Interviewer: The target is a DUF1488 family protein from Pararobbsia, possibly one domain of it: MNITLSTEPTLSGDGQFLEFVADVDGREVRCALARKALEMWFWVPPEAEQQRLTRAYLDGRKRIAVALERRIVKQHVEPVVLKSEHFSG

The starting minibinder is: SEQVVEHLEILVEQYPIIMRYFKEGLSLKDLKSLHKTYVAHIQHAEQKHQQLLQQGNQEQKEEIEELLKKVKGNAKKMLEVIEEAEQQ

The predicted pose of the binder on its target:
Amino acid sequence: MNITLSTEPTLSGDGQFLEFVADVDGREVRCALARKALEMWFWVPPEAEQQRLTRAYLDGRKRIAVALERRIVKQHVEPVVLKSEHFSG
Amino acid sequence: SEQVVEHLEILVEQYPIIMRYFKEGLSLKDLKSLHKTYVAHIQHAEQKHQQLLQQGNQEQKEEIEELLKKVKGNAKKMLEVIEEAEQQ
């Protein structure tokens, strides 16, 4: 499975998710990554602004792609949501 | 036990990334927050390891203990940086 993550994520209106698009075997999949997952697993401090969230997302894209691959087989409705529980531990 | 090894290996890998963020201008308050998160991960991994030992599972025991020593050393170094910065 070939997954490519977009480089231009956007913060959701409530600020609780970083929204992005993934190319999964040539198909676009709308995704969301919980702020709490970024805080726990990607070293984002509380109350971080979008620039810091985006930096952590880009730095962590390999681990995010792995989590997305596992999640896609279980969630068929978009957006595919990644939460803290979908990462190691 | 493989999950504990993987968790600790991530913590080892992520330590220099945290310190790079601090070098690039992360505030002292935020570094303290990341230290707290790093220690929480260590405590969780250590609790899982102790549960495995109590169940008689000694698989990868030496590897886990070596990794625990390393991540605890990283947490100590991070705390030393915080304490030095507070003395300014």

Designer: All structures and binding outcomes here are computed, not measured.

Interviewer: The first mutant combines Leu34Trp, Tyr38His and His41Asn. All three original residues touch target Trp43; Leu34 also meets Pro45, while His41 contacts Met40 and Trp41.

Designer: Predicted affinity falls sharply, and the binder has no reliable placement. The cover around target Trp43 may be disrupted, but no single substitution can be blamed.

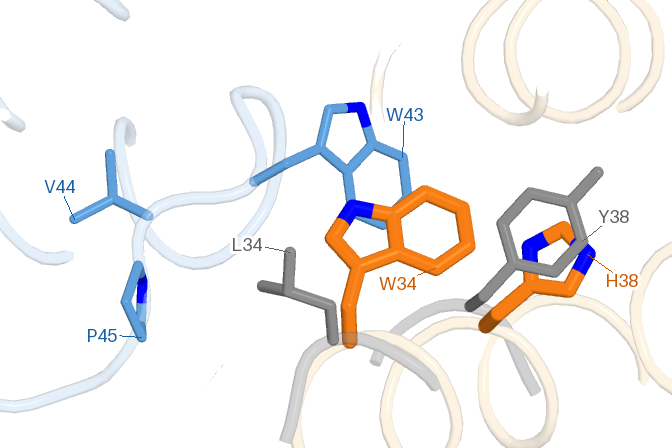
Leu34Trp and Tyr38His overlaid on the earlier pose near target Trp43 and Pro45, with old side chains gray, new ones orange and target residues blue. The close-ups each come from a single predicted structure, whose polar contacts are dashed; a bond that most other predictions lack is treated as absent in the text.

Interviewer: What about Thr37Met? The threonine rests against target Met40 and Trp43.

Designer: The modelled interface deteriorates badly. Methionine keeps both partners, but binder Arg20 loses its salt bridge to target Asp59, and binder Tyr21 leaves Trp43. The longer side chain may nudge the binder out of position.

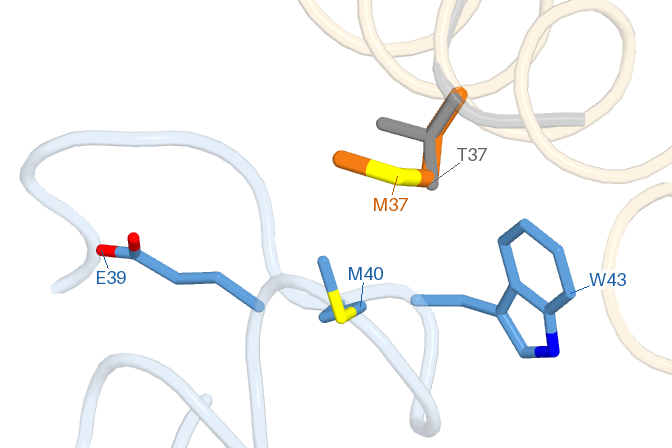
Thr37Met beside target Glu39, Met40 and Trp43.

Interviewer: Take Ile10His with Gln14Trp. Ile10 grazes target Arg63 and Ser88, and Gln14 hydrogen-bonds to target Trp43.

Designer: This mutant comes out ahead in the prediction and becomes the reference. His10 hydrogen-bonds to the target's Trp41 backbone and contacts Phe42 and Arg63, while Trp14 lies against Phe42, Trp43, Asp59 and Gly60. Binder Glu6 gains a salt bridge to target Arg70. Together these additions seem to outweigh some packing lost at binder Tyr21 and Thr37.

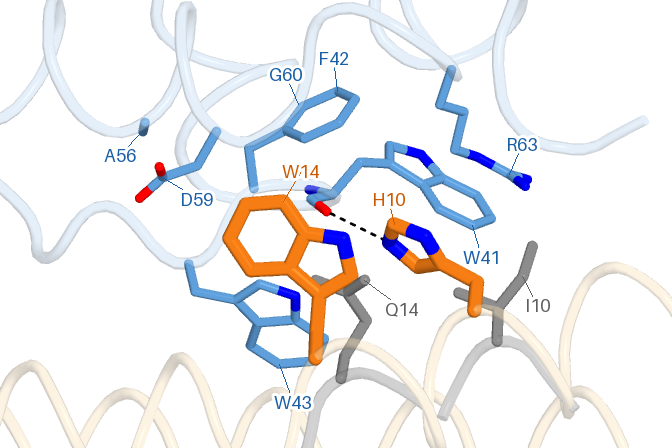
Gln14Trp and Ile10His among target Trp41, Phe42, Trp43, Asp59 and Arg63.

Interviewer: And Ala45Arg, where the alanine has no lasting contact with the target?

Designer: It is predicted to bind more weakly. Arginine only brushes target Ser88, and binder His10 loses its packing against Trp41. The bulky, charged group apparently disturbs more than it adds.

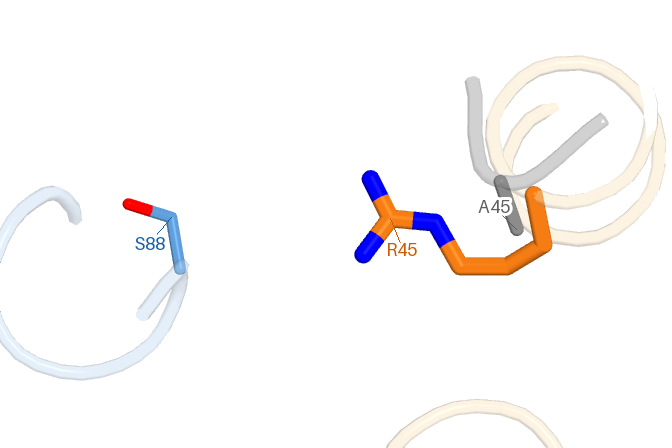
Ala45Arg near target Ser88.

Interviewer: How do Gln3Asn, Leu11Ile and His41Ile fare? Gln3 touches target Gly89, Leu11 touches Trp43, and His41 hydrogen-bonds to the Met40 backbone.

Designer: They are computed to be strongly unfavorable, leaving the binding mode uncertain. Isoleucine's side chain cannot make that hydrogen bond, which is one possible cause among several.

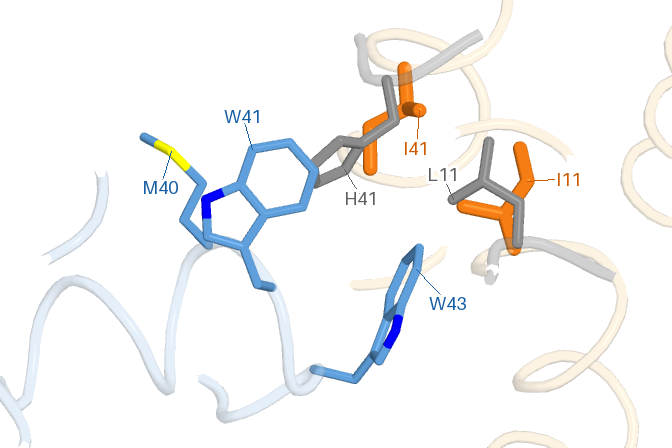
His41Ile and Leu11Ile by target Met40, Trp41 and Trp43.

Interviewer: Consider Glu6Arg, Ile17Leu and Asp30Asn. Glu6 pairs with target Arg70, Ile17 skims Asp59, and Asp30 sits against Pro45.

Designer: The mutant lands far behind in the prediction, without a dependable pose. Turning an attraction to target Arg70 into a repulsion is a plausible cause, though the other substitutions may contribute.

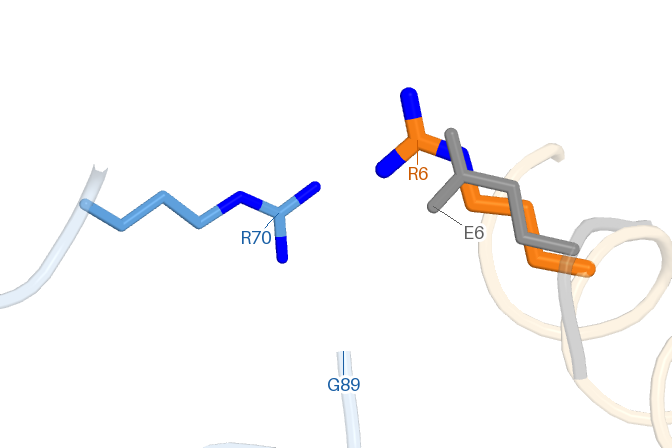
Glu6Arg near target Arg70 and Gly89.

Interviewer: What if Asp30Asn accompanies Thr37Ile? In the reference, those positions touch target Pro45 and Trp43, respectively.

Designer: Predicted affinity drops steeply, and no convincing complex emerges. Isoleucine may crowd position 37, but Asp30Asn has now appeared in two much poorer mutants and could also be responsible.

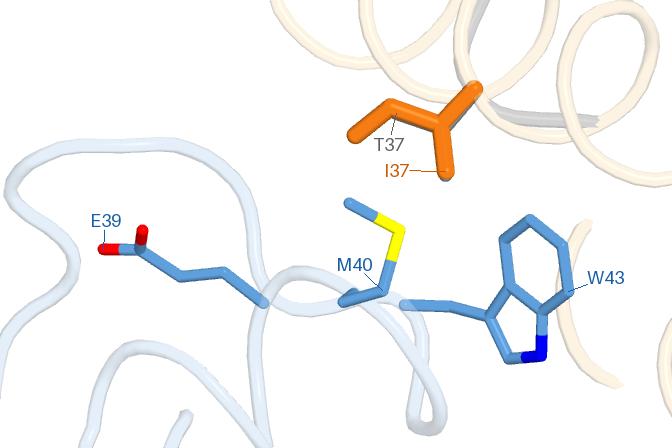
Thr37Ile overlaid on the earlier pose beside target Glu39, Met40 and Trp43.

Interviewer: Next come His10Glu and Asp30Tyr. His10 holds the target's Trp41 backbone, and Asp30 borders its Pro45.

Designer: The pair is computed to be highly unfavorable, with the binder's position unresolved. Glutamate cannot donate a hydrogen bond as histidine can, and tyrosine adds bulk, so either could be at fault.

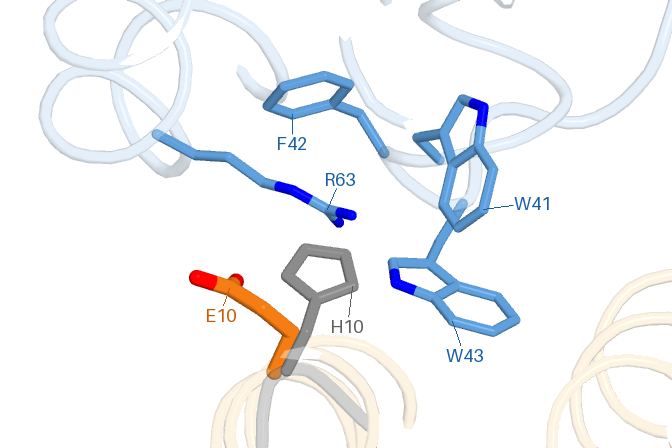
His10Glu among target Trp41, Phe42, Trp43 and Arg63.

Interviewer: Suppose His10Ile alone restores the starting residue, replacing the ring that contacts target Trp41, Phe42 and Arg63.

Designer: That mutant is predicted to bind much more weakly. Isoleucine retains only Arg63, and the salt bridge from binder Glu6 to target Arg70 disappears, although binder Leu34 picks up Pro45. Histidine seems important while position 14 is tryptophan.

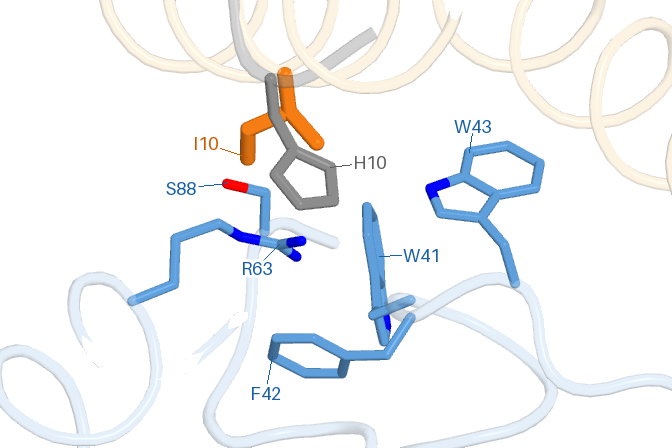
His10Ile near target Trp41, Phe42 and Arg63.

Interviewer: What happens with Ile18Val, Arg20Lys and Tyr21His? Ile18 touches target Trp43, Arg20 lies near the like-charged Arg55, and Tyr21 leans on Arg55 while hydrogen-bonding to Asp59.

Designer: The modelled interface deteriorates severely, and no placement is trustworthy. Valine and histidine are smaller than the residues they replace and may no longer reach their partners, but the effects cannot be separated.

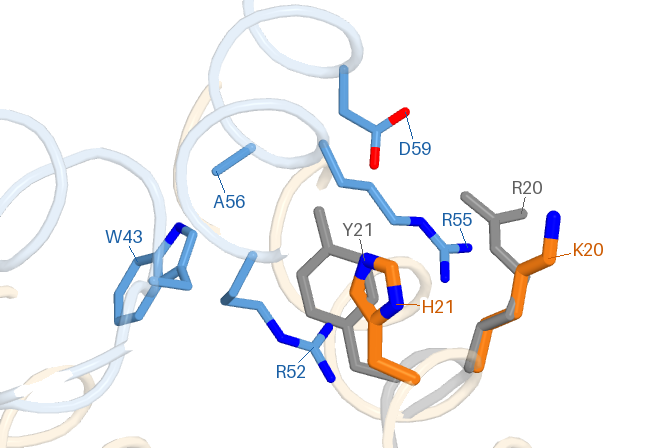
Tyr21His and Arg20Lys overlaid on the earlier pose near target Arg55 and Asp59.

Interviewer: And Glu6Gln by itself, at the salt bridge to target Arg70?

Designer: Predicted affinity falls a long way. Glutamine merely grazes target Arg63, and binder His10 loses contact with Phe42. Since glutamine is nearly the same size as glutamate, the negative charge is probably what matters here.

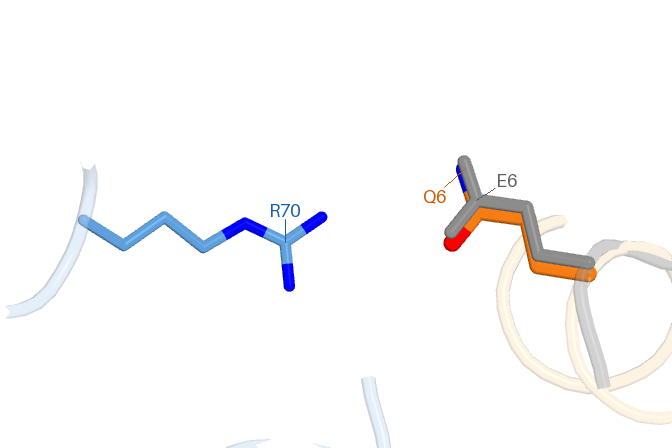
Glu6Gln near target Arg70.

Interviewer: Another mutant has His10Asp, Trp14Val and His41Tyr. Both histidines bond to the target's backbone, and Trp14 spans its Phe42, Trp43, Asp59 and Gly60.

Designer: It comes out far behind in the prediction, with no clear docking arrangement. Two backbone hydrogen bonds and a broad contact are altered at once, so the cause stays open.

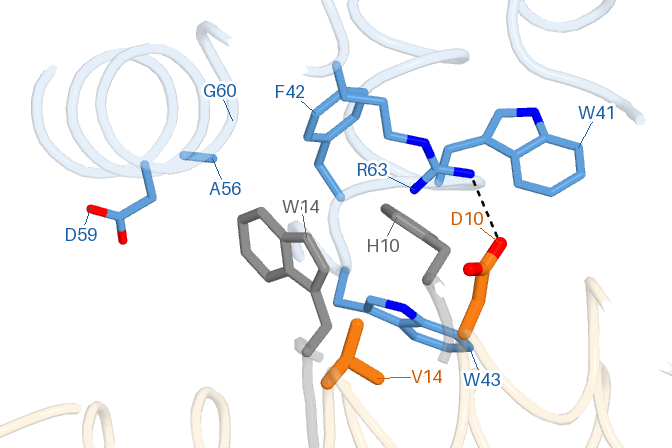
Trp14Val and His10Asp among target Trp41, Phe42, Trp43 and Arg63.

Interviewer: What does Ser33Met do? The serine only just reaches target Pro46.

Designer: Predicted affinity is essentially unchanged, so the reference stays. Methionine does settle against Pro46, but extra packing at this edge seems to count for little.

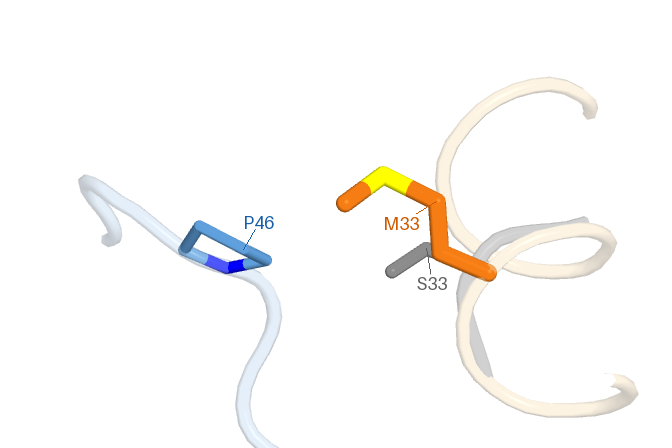
Ser33Met beside target Pro46.

Interviewer: How about Thr37Lys, where the threonine adjoins target Trp43?

Designer: It is computed to be unfavorable. Lysine keeps Trp43, reaches Met40 and hydrogen-bonds to the target's Glu39 backbone, yet binder His10 loses Phe42. As with methionine, a long side chain here may unsettle the fit elsewhere.

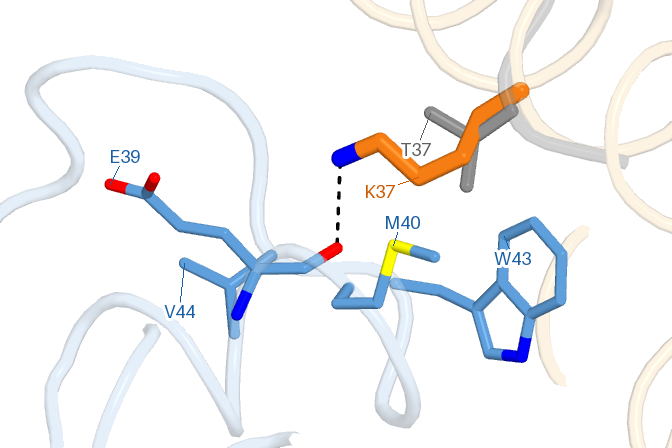
Thr37Lys by target Glu39, Met40 and Trp43.

Interviewer: Take Ile17His, Tyr21Gln and Leu26Trp. Ile17 lightly touches target Asp59, Tyr21 engages Arg55 and Asp59, and Leu26, in a binder loop, meets Pro45.

Designer: Much weaker binding is predicted, and the pose is too uncertain to read. This is another mutant lacking Tyr21, which suggests the tyrosine matters without isolating it.

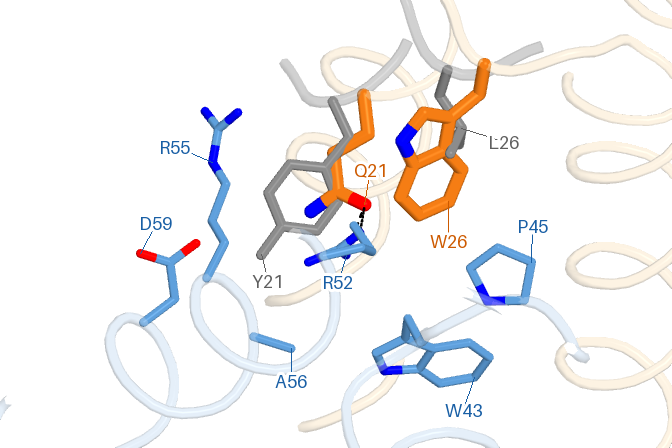
Tyr21Gln and Leu26Trp near target Pro45, Arg55 and Asp59.

Interviewer: What about Arg20Ala? That arginine sits close to another positive charge, target Arg55.

Designer: The mutant is about level in the prediction and is not carried forward. Alanine makes no persistent target contact. Any repulsion from the arginine appears to cost little.

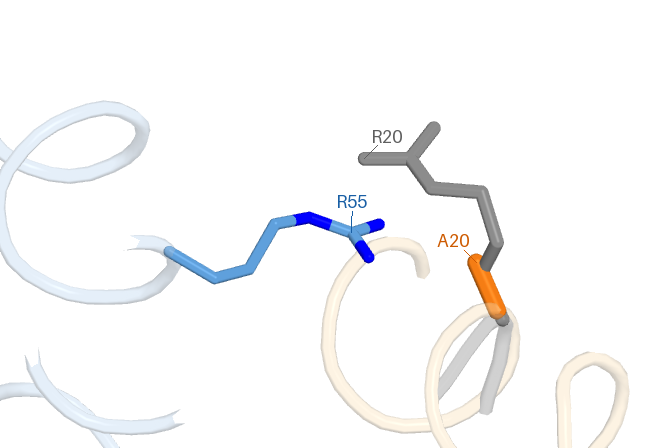
Arg20Ala near target Arg55.

Interviewer: Now Trp14Asp, replacing the ring that lies across target Phe42, Trp43, Asp59 and Gly60.

Designer: Predicted affinity rises, making this the reference. Aspartate touches target Trp43 and hydrogen-bonds to it, and binder Leu34 gains Pro45. However, binder His10 lets go of target Trp41, and Glu6 loses its bridge to Arg70. The contacts alone don't explain the gain, though a small acid may suit a site between the target's Trp43 ring NH and positive Arg63.

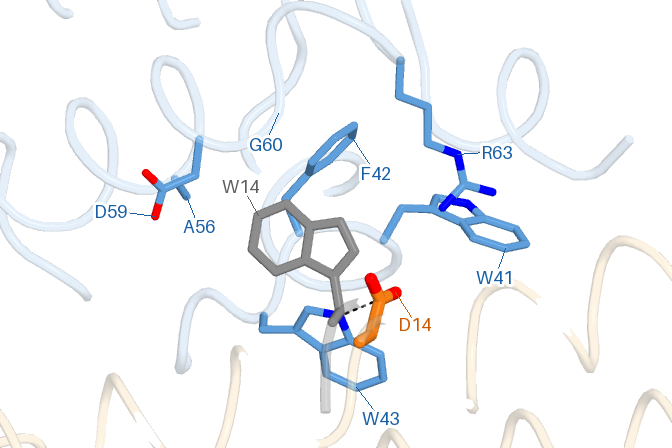
Trp14Asp among target Phe42, Trp43, Asp59 and Arg63.

Interviewer: From there, consider His10Ile, Leu34Phe and Leu52Gln. His10 now touches only target Arg63, Leu34 meets Trp43 and Pro45, and Leu52 has no stable target contact.

Designer: Predicted binding holds about steady, and the reference stands. Ile10 contacts target Lys62 and Arg63, Phe34 adds Val44, and Gln52 stays clear of the target. Binder Glu6 and Glu13 form salt bridges to target Arg70 and Lys62, while binder Leu11 and Leu26 lose their packing. Gains and losses may cancel.

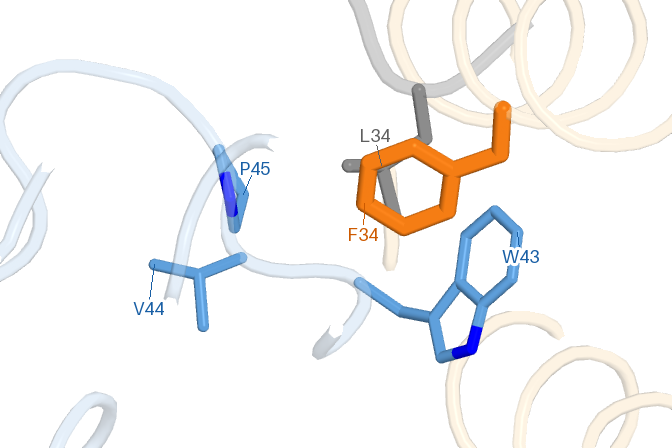
Leu34Phe against target Trp43, Val44 and Pro45.

Interviewer: And His10Ile and Leu34Phe with Val71Leu instead? The first two replace the same contacts as before, and Val71, on the binder's third helix, has no regular target partner.

Designer: The modelled interface improves, and this becomes the reference. Ile10 and Phe34 make the contacts just described, and binder Glu6 pairs with target Arg70 and touches Val66. Leu71 stays off the target, so direct contacts hardly explain the difference from the previous mutant. Keeping Leu52 or adding Leu71 may support the binder's own fold.

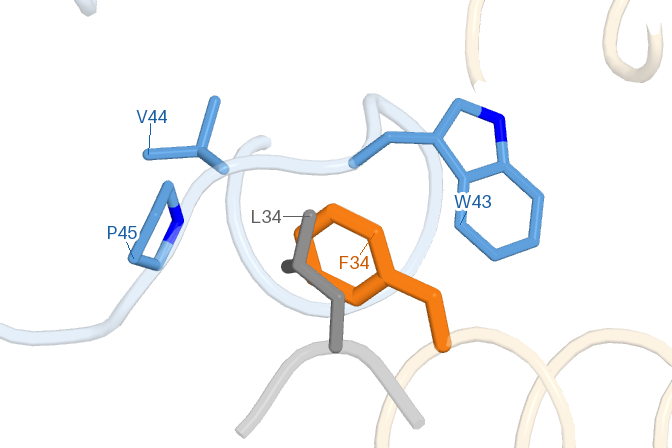
Leu34Phe beside target Trp43, Val44 and Pro45.

Interviewer: Which design is best overall?

Designer: That last mutant, which is predicted to bind far more tightly than the start, with a confidently modelled interface. It differs by Gln14Asp, Leu34Phe and Val71Leu, with position 10 back at isoleucine: SEQVVEHLEILVEDYPIIMRYFKEGLSLKDLKSFHKTYVAHIQHAEQKHQQLLQQGNQEQKEEIEELLKKLKGNAKKMLEVIEEAEQQ

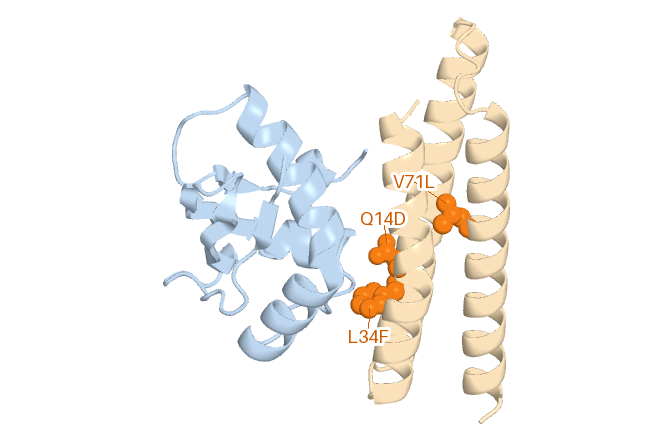
The final complex, with the target pale blue, the binder pale orange and side chains that differ from the start as orange spheres.

Interviewer: What does this target want from a binder?

Designer: The predictions favor enclosing target Trp43 between two helices. In the final model, binder Ile18, Tyr21, Phe34 and Tyr38 supply nonpolar and aromatic surface around it, alongside a compact Thr37. Asp14 hydrogen-bonds to that tryptophan and forms a salt bridge with target Arg63. Binder His41 bonds to the target's Met40 backbone and Tyr21 to its Asp59, though neither was changed alone.

They also favor acids facing the target's positive residues: Glu6 opposite Arg70 has the clearest support, while Glu13 meets Lys62 and Glu24 meets Arg55. Binder position 10 appears to depend on its neighbors, preferring histidine beside Trp14 but accepting isoleucine in the Asp14 designs. Positions 20 and 33 seem tolerant.

The predictions argue against removing the charge at binder position 6, placing long side chains at 37, or putting arginine at 45. Extra contacts alone do not reliably raise predicted affinity.